# Mutating a nanobody against an Aliivibrio Hpt domain

The target was an Hpt domain-containing protein from Aliivibrio: MNRNQEISYIDKHVFLLATGVEYLSTTGERFREIAKKGLLSIQLEFREASVSNVLCLQLVHKLKSIVSSVGAIYITRICIKIEQYKDVLCPASIYVHLDLLLQNLISSLD

The starting binder was a nanobody of 113 residues: DVQLQASGGGSVQAGGSLRLSCVASQNISPNAPMGWYRQVPGSQRERVALIYRNDTDYAGSVEGRFTISRDNAKNSIYLQMNNLKPEDSAVYYCRAFDGRDYWGQGTQVTVSS

A model of the two together, with the target as the first chain:
Amino acid sequence: MNRNQEISYIDKHVFLLATGVEYLSTTGERFREIAKKGLLSIQLEFREASVSNVLCLQLVHKLKSIVSSVGAIYITRICIKIEQYKDVLCPASIYVHLDLLLQNLISSLD
Amino acid sequence: DVQLQASGGGSVQAGGSLRLSCVASQNISPNAPMGWYRQVPGSQRERVALIYRNDTDYAGSVEGRFTISRDNAKNSIYLQMNNLKPEDSAVYYCRAFDGRDYWGQGTQVTVSS
Repeated sequence: MNRNQEISYIDKHVFLLATGVEYLSTTGERFREIAKKGLLSIQLEFREASVSNVLCLQLVHKLKSIVSSVGAIYITRICIKIEQYKDVLCPASIYVHLDLLLQNLISSLD
Repeated sequence: DVQLQASGGGSVQAGGSLRLSCVASQNISPNAPMGWYRQVPGSQRERVALIYRNDTDYAGSVEGRFTISRDNAKNSIYLQMNNLKPEDSAVYYCRAFDGRDYWGQGTQVTVSS
């Protein structure tokens, strides 16, 4: 598993704790699909925001809510750090990195 | 920090209906899974109904009789319980997971035959 795949890791026990259903159950599949649609939508919003080269913290807050609810524990921590260090981070680098992480996370929700 | 208040319980004859409400003291993310659980004395708490965004899940014993709903503007979830049976008697707890686990204090439902 490469580093980006490791960072996009979903903790299935945290998924159960957060959602109340098993990751591989029929209901878990439906909940993962709902989260996947939300992540696809926010990925487009990040791509649109990236043209301004200004970090949109409202989108980071929205992403944090989705990823924490599905047990993406490392991406959740990344979102917290982005909020904490917003004044010293490079927006272009953040947008590129988040897009890759979202791509890997969306694939792992299949 | 966030407090959940469940209400709407009471006593009803079999076949009757009740509507439970659960109000959060603060905004809960629309992406937070929420639900209803129930417990009879001496037994473990069991899942009754879940809601995640606009999708729902029900325990087999309540499928078709109970309906969970969510009003994000009021920070509330509801449980409409129709065609109640004596085995539905329990304390009903609401739950939300929004970064951490939050539980309500419960509301008693008693169904007599």

The site was mostly helical. Binder CDR2 lay against target T27, R30, F31 and I34, while CDR1 reached target S65, I66 and S69. Binder P33 and CDR3 met the target stretch from L17 to T19, and framework R47 hydrogen-bonded to the backbone of target G20.

Every structure and change in binding here was predicted, not measured. Numbering is sequential along each chain, without an antibody scheme. Each step mutated the best design so far, called the parent.

## Step 1: L50I and Y52E

With L50I and Y52E in CDR2, predicted affinity fell far below the parent's. Binder L50 had rested on target G20, and Y52 on target F31 and I34. The variant had no reliable pose. Placing a charge against hydrophobic side chains was a plausible cost, though L50I may have contributed.

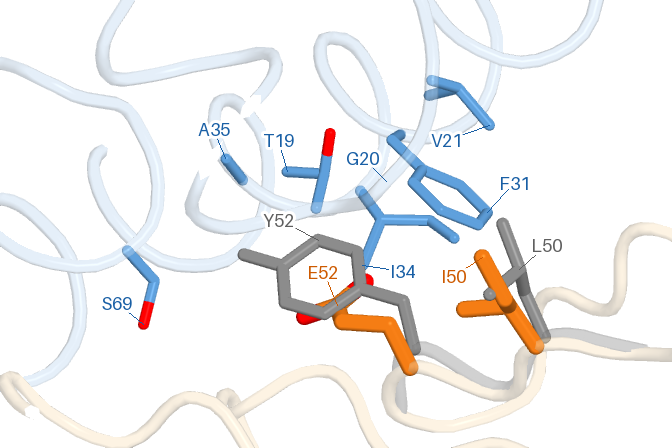
Y52E and L50I laid onto the parent's pose near target G20, F31 and I34, with old side chains gray, new ones orange and target residues blue. Each close-up shows one of several predicted models, with close polar atoms joined by dashes; the discussion ignores those that don't recur across predictions.

## Step 2: D55Y and D57E

For the D55Y, D57E variant, the computed result was a large loss of binding. Both binder aspartates had formed salt bridges with target R30, and D57 had also hydrogen-bonded to target T27. Tyrosine removed one charge and glutamate lengthened the other's reach. No convincing complex emerged.

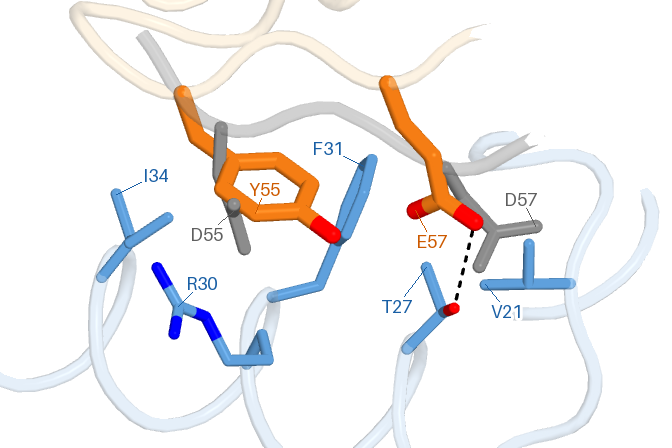
D55Y and D57E beside target T27, R30, F31 and I34.

## Step 3: D55Y

Predicted binding after D55Y alone was much weaker, again with an uncertain pose, so this mutation was enough to do the damage. Binder D55 had both paired with target R30 and fitted against F31 and I34. A bulky ring may not have suited that space.

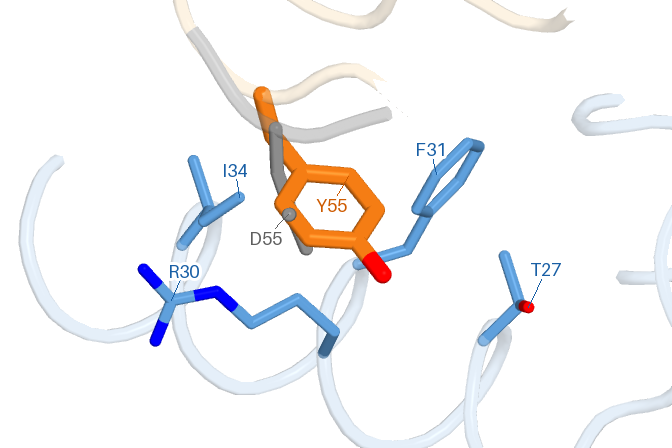
D55Y with target R30, F31 and I34.

## Step 4: Y52M and R95V

Y52M with R95V sharply decreased modelled affinity and left no dependable pose. Methionine replaced the binder's ring on target F31 and I34 with a flexible chain. In CDR3, valine could not reproduce the hydrogen bond from R95 to the backbone of target L17. Either change could have been responsible.

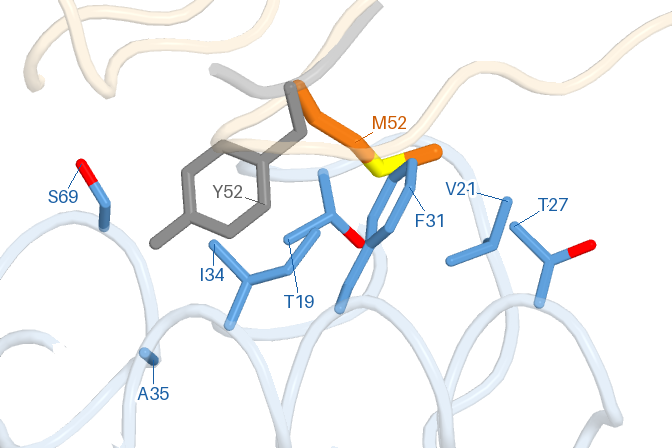
Y52M laid onto the parent's pose near target F31 and I34.

## Step 5: A32G and Y52I

The A32G, Y52I variant gave a large predicted loss, and its placement was unresolved. Binder A32 had only grazed target S69, so suspicion fell on replacing the flat ring at 52 with a branched side chain. Glycine might also have loosened CDR1.

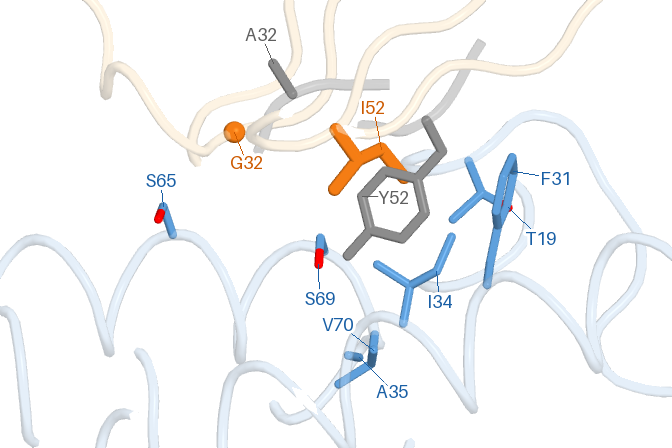
Y52I and A32G near target F31, I34 and S69.

## Step 6: P33T and Y52L

Binding after P33T and Y52L was expected to be far weaker. Binder P33 had nestled against target A18, T19 and S69, and Y52 against F31 and I34. The variant lost both proline's rigidity and the aromatic ring, and could not be placed with confidence.

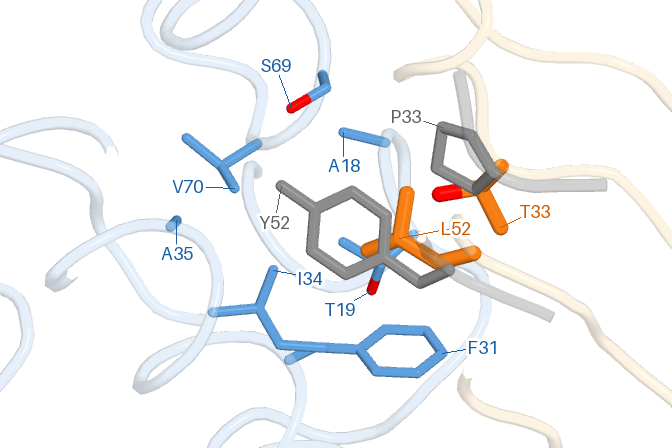
Y52L and P33T among target A18, T19, F31, I34 and S69.

## Step 7: R53D and R95F

R53D with R95F greatly decreased predicted affinity, leaving no credible pose. Binder R53 had leaned on target I34, a contact that short, charged aspartate would probably make poorly. Phenylalanine at 95 had no side-chain donor for the backbone of target L17. The starting design remained the parent.

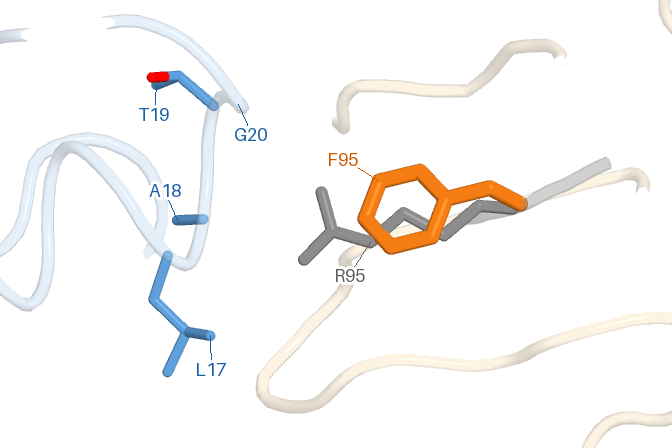
R95F laid onto the parent's pose beside target L17 and A18.

## Step 8: Y52F and F97W

For Y52F with F97W, the computed result was a gain over the parent. Binder Y52 had touched target F31 and I34, whereas F52 lay against F31, A35 and S69. In CDR3, the larger W97 kept the contact with target A18 and added L17. Shedding a hydroxyl and widening a ring could each have improved hydrophobic packing. Both mutations were carried forward.

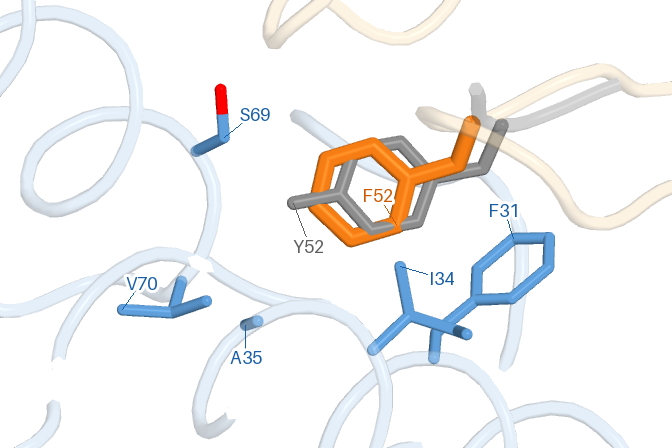
Y52F near target F31, I34, A35 and S69.

## Step 9: N31G

Predicted binding after N31G was stronger, and the mutation was kept. Binder N31 had lain against target S65 and I66, while G31 made no consistent contact. The contacts did not explain the gain, although glycine may have let CDR1 settle more comfortably.

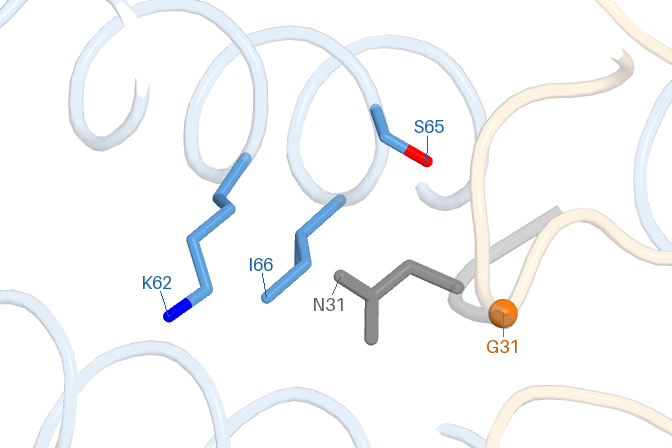
N31G near target K62, S65 and I66.

## Step 10: F52L and R95I

With F52L and R95I, modelled affinity dropped far below the parent's, and no pose was trustworthy. By now binder F52 touched target F31, I34, A35 and S69, and R95 hydrogen-bonded to the backbones of target L17 and A18. Leucine offered less surface, and isoleucine could not supply those bonds.

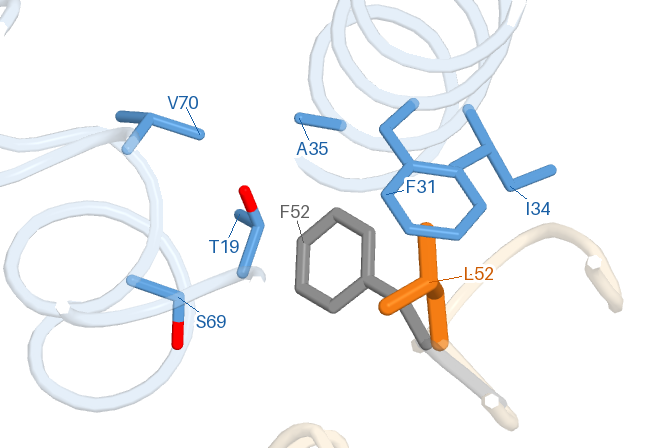
F52L laid onto the parent's pose among target F31, I34, A35 and S69.

## Step 11: F52L and W97Q

The F52L, W97Q variant showed a large computed loss, with no settled pose. It retained binder R95 but gave up two rings: F52 on the patch around target F31, and W97 on target L17 and A18. Reduced hydrophobic packing at either place could account for the result.

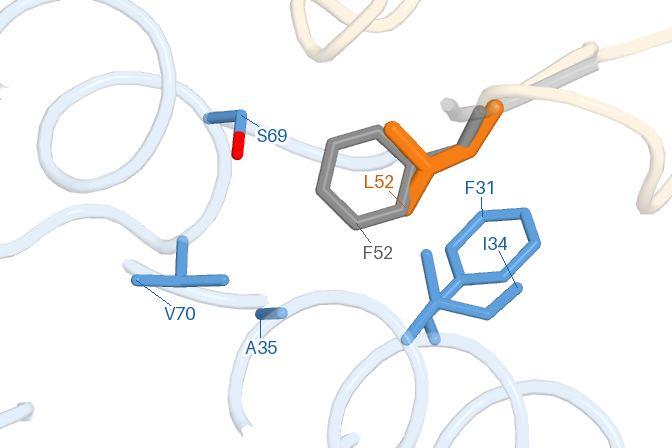
F52L beside target F31, I34, A35 and S69.

## Step 12: A32S and R53F

Binding after A32S and R53F was predicted to be stronger. Binder A32 had only brushed target S65, but serine hydrogen-bonded to it. F53 kept arginine's contacts with target I34 and I66 and added G38, whose lack of a side chain probably left room for a ring.

Elsewhere, the backbone of binder G31 gained a hydrogen bond to target S69, and binder D57 lost its salt bridge to target R30. The pair entered the parent together, so neither could be credited alone.

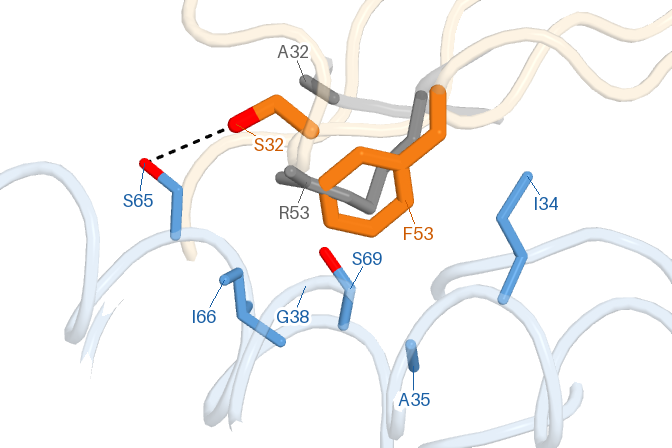
R53F and A32S with target I34, G38, S65 and I66.

## Step 13: D55Q and W97Y

D55Q with W97Y increased predicted affinity, and both were retained. Binder D55 had formed a salt bridge with target R30 and touched F31. Q55 instead hydrogen-bonded to R30 and lay along R30, F31 and I34, showing that a charge was not required here. Binder Y97 kept tryptophan's contacts with target A18 and S69 but gave up L17. Their separate contributions were unknown.

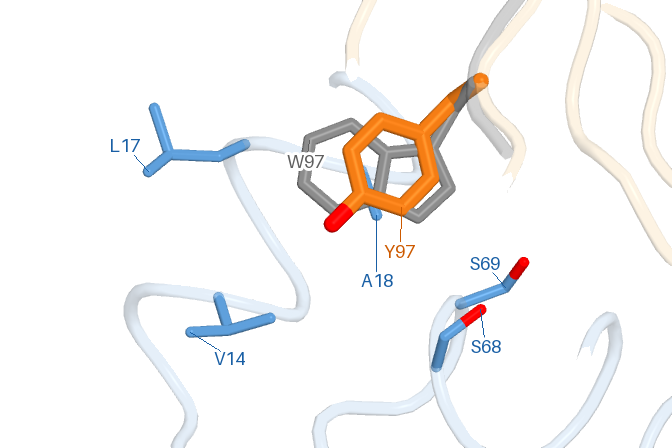
W97Y near target L17, A18 and S69.

## Step 14: D57E and Y97K

For D57E with Y97K, the modelled result was a large loss, without a reliable pose. Binder D57 had hydrogen-bonded to target T27, a fit that an extra methylene may have upset. Lysine replaced the ring on target A18 and S69 with a flexible, charged chain.

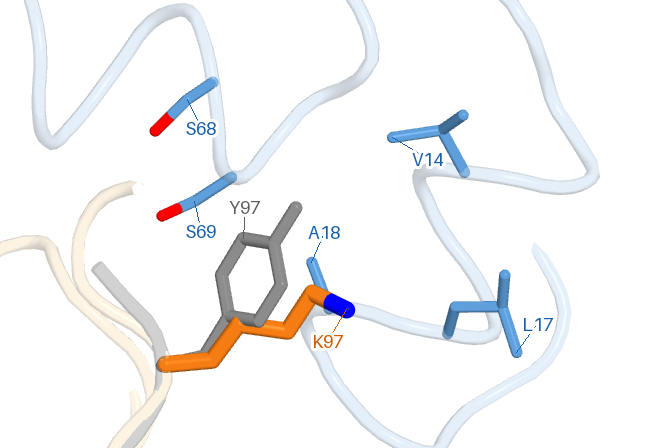
Y97K laid onto the parent's pose near target A18 and S69.

## Step 15: Q55W and R95G

Predicted binding after Q55W and R95G was weaker, and the nanobody adopted a different pose. Binder position 55 left target R30, F31 and I34, and its tryptophan lay on target I78, I82, I94, H97 and L101. G95 had no lasting contact in place of arginine's bonds to target L17 and A18. Added bulk and a missing anchor may both have disfavored the original site.

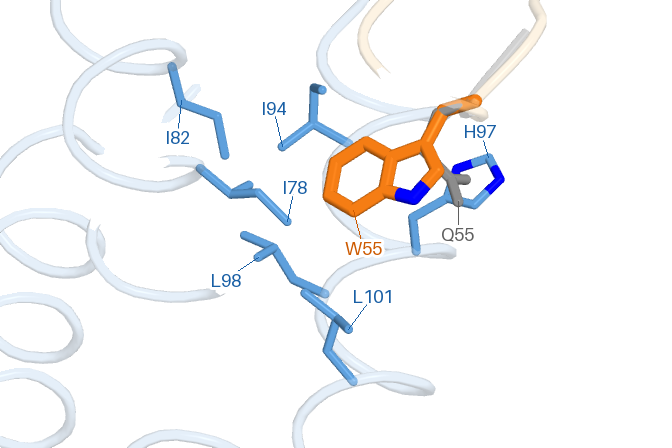
Q55W with the parent laid onto the new pose, near target I78, I82, I94, H97 and L101.

## Step 16: S32Y

S32Y decreased computed affinity relative to the parent. In the parent's model, binder S32 now only skimmed target S65 and S69, whereas tyrosine pressed on S65. Binder S29 gained a hydrogen bond to that serine, but binder D98 lost one. The ring may have disturbed the polar contacts around it.

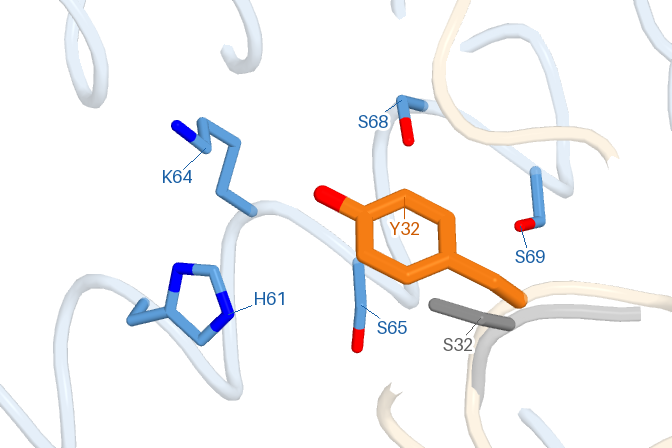
S32Y near target H61, S65 and S69.

## Step 17: F52W and D57N

The F52W, D57N variant gave a large predicted loss. Compared with phenylalanine, binder W52 added target T19 and V70 but lost I34. Binder N57 gave up aspartate's hydrogen bond to target T27 and only grazed G20 and V21.

The rest of the interface shifted too. Binder L50 moved from target G20 to T19, P33 lost target T19, and Q55 stopped packing on target R30. A new backbone hydrogen bond from binder G99 to target S68 evidently did not compensate. An oversized ring, the lost bond to T27, or both may have unseated CDR2.

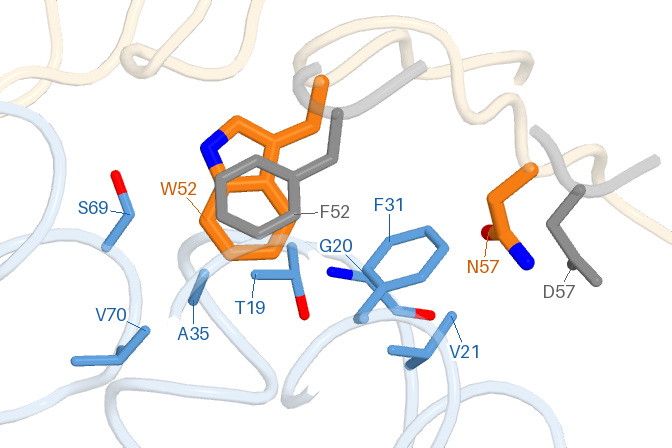
F52W and D57N with target T19, G20, V21, F31 and V70.

## The final design

The best design overall came from step 13: DVQLQASGGGSVQAGGSLRLSCVASQNISPGSPMGWYRQVPGSQRERVALIFFNQTDYAGSVEGRFTISRDNAKNSIYLQMNNLKPEDSAVYYCRAYDGRDYWGQGTQVTVSS

It differed from the start by N31G, A32S, Y52F, R53F, D55Q and F97Y. Its predicted binding was far stronger, and its interface was modelled with confidence.

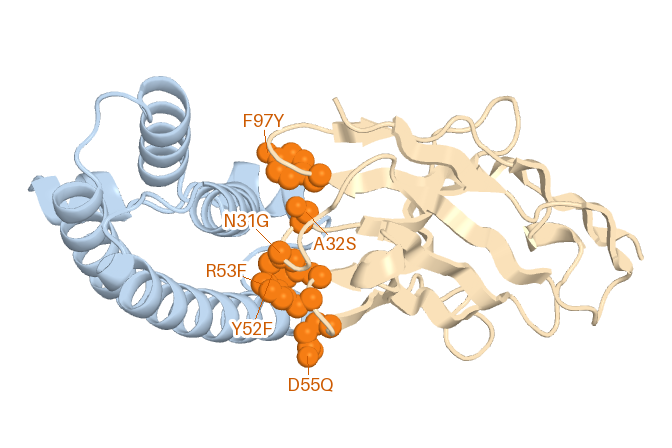
The final complex, with the target pale blue, the binder pale orange and side chains that differ from the start as orange spheres.

## What the target wants

The predictions favored aromatic packing around target F31, I34, A35 and I66, supplied by phenylalanines at binder 52 and 53. Another ring at binder 97 covered target A18 and S69, alongside binder P33.

Polar contacts surrounded this core. The favored arrangement had binder Q55 and the T56 backbone bonding to target R30, D57 to target T27, and D98 to target S65. Binder R95 and R47 held the target backbone at L17, A18 and G20. Small residues suited binder 31 and 32.

The clearest things to avoid were tyrosine at binder 55 or 32, each unfavorable on its own. Predicted binding also fell whenever R95 or D57 was replaced, 97 lost its ring, or 52 held anything but phenylalanine or tyrosine. Those changes always came paired with another mutation, so they are less certain guides.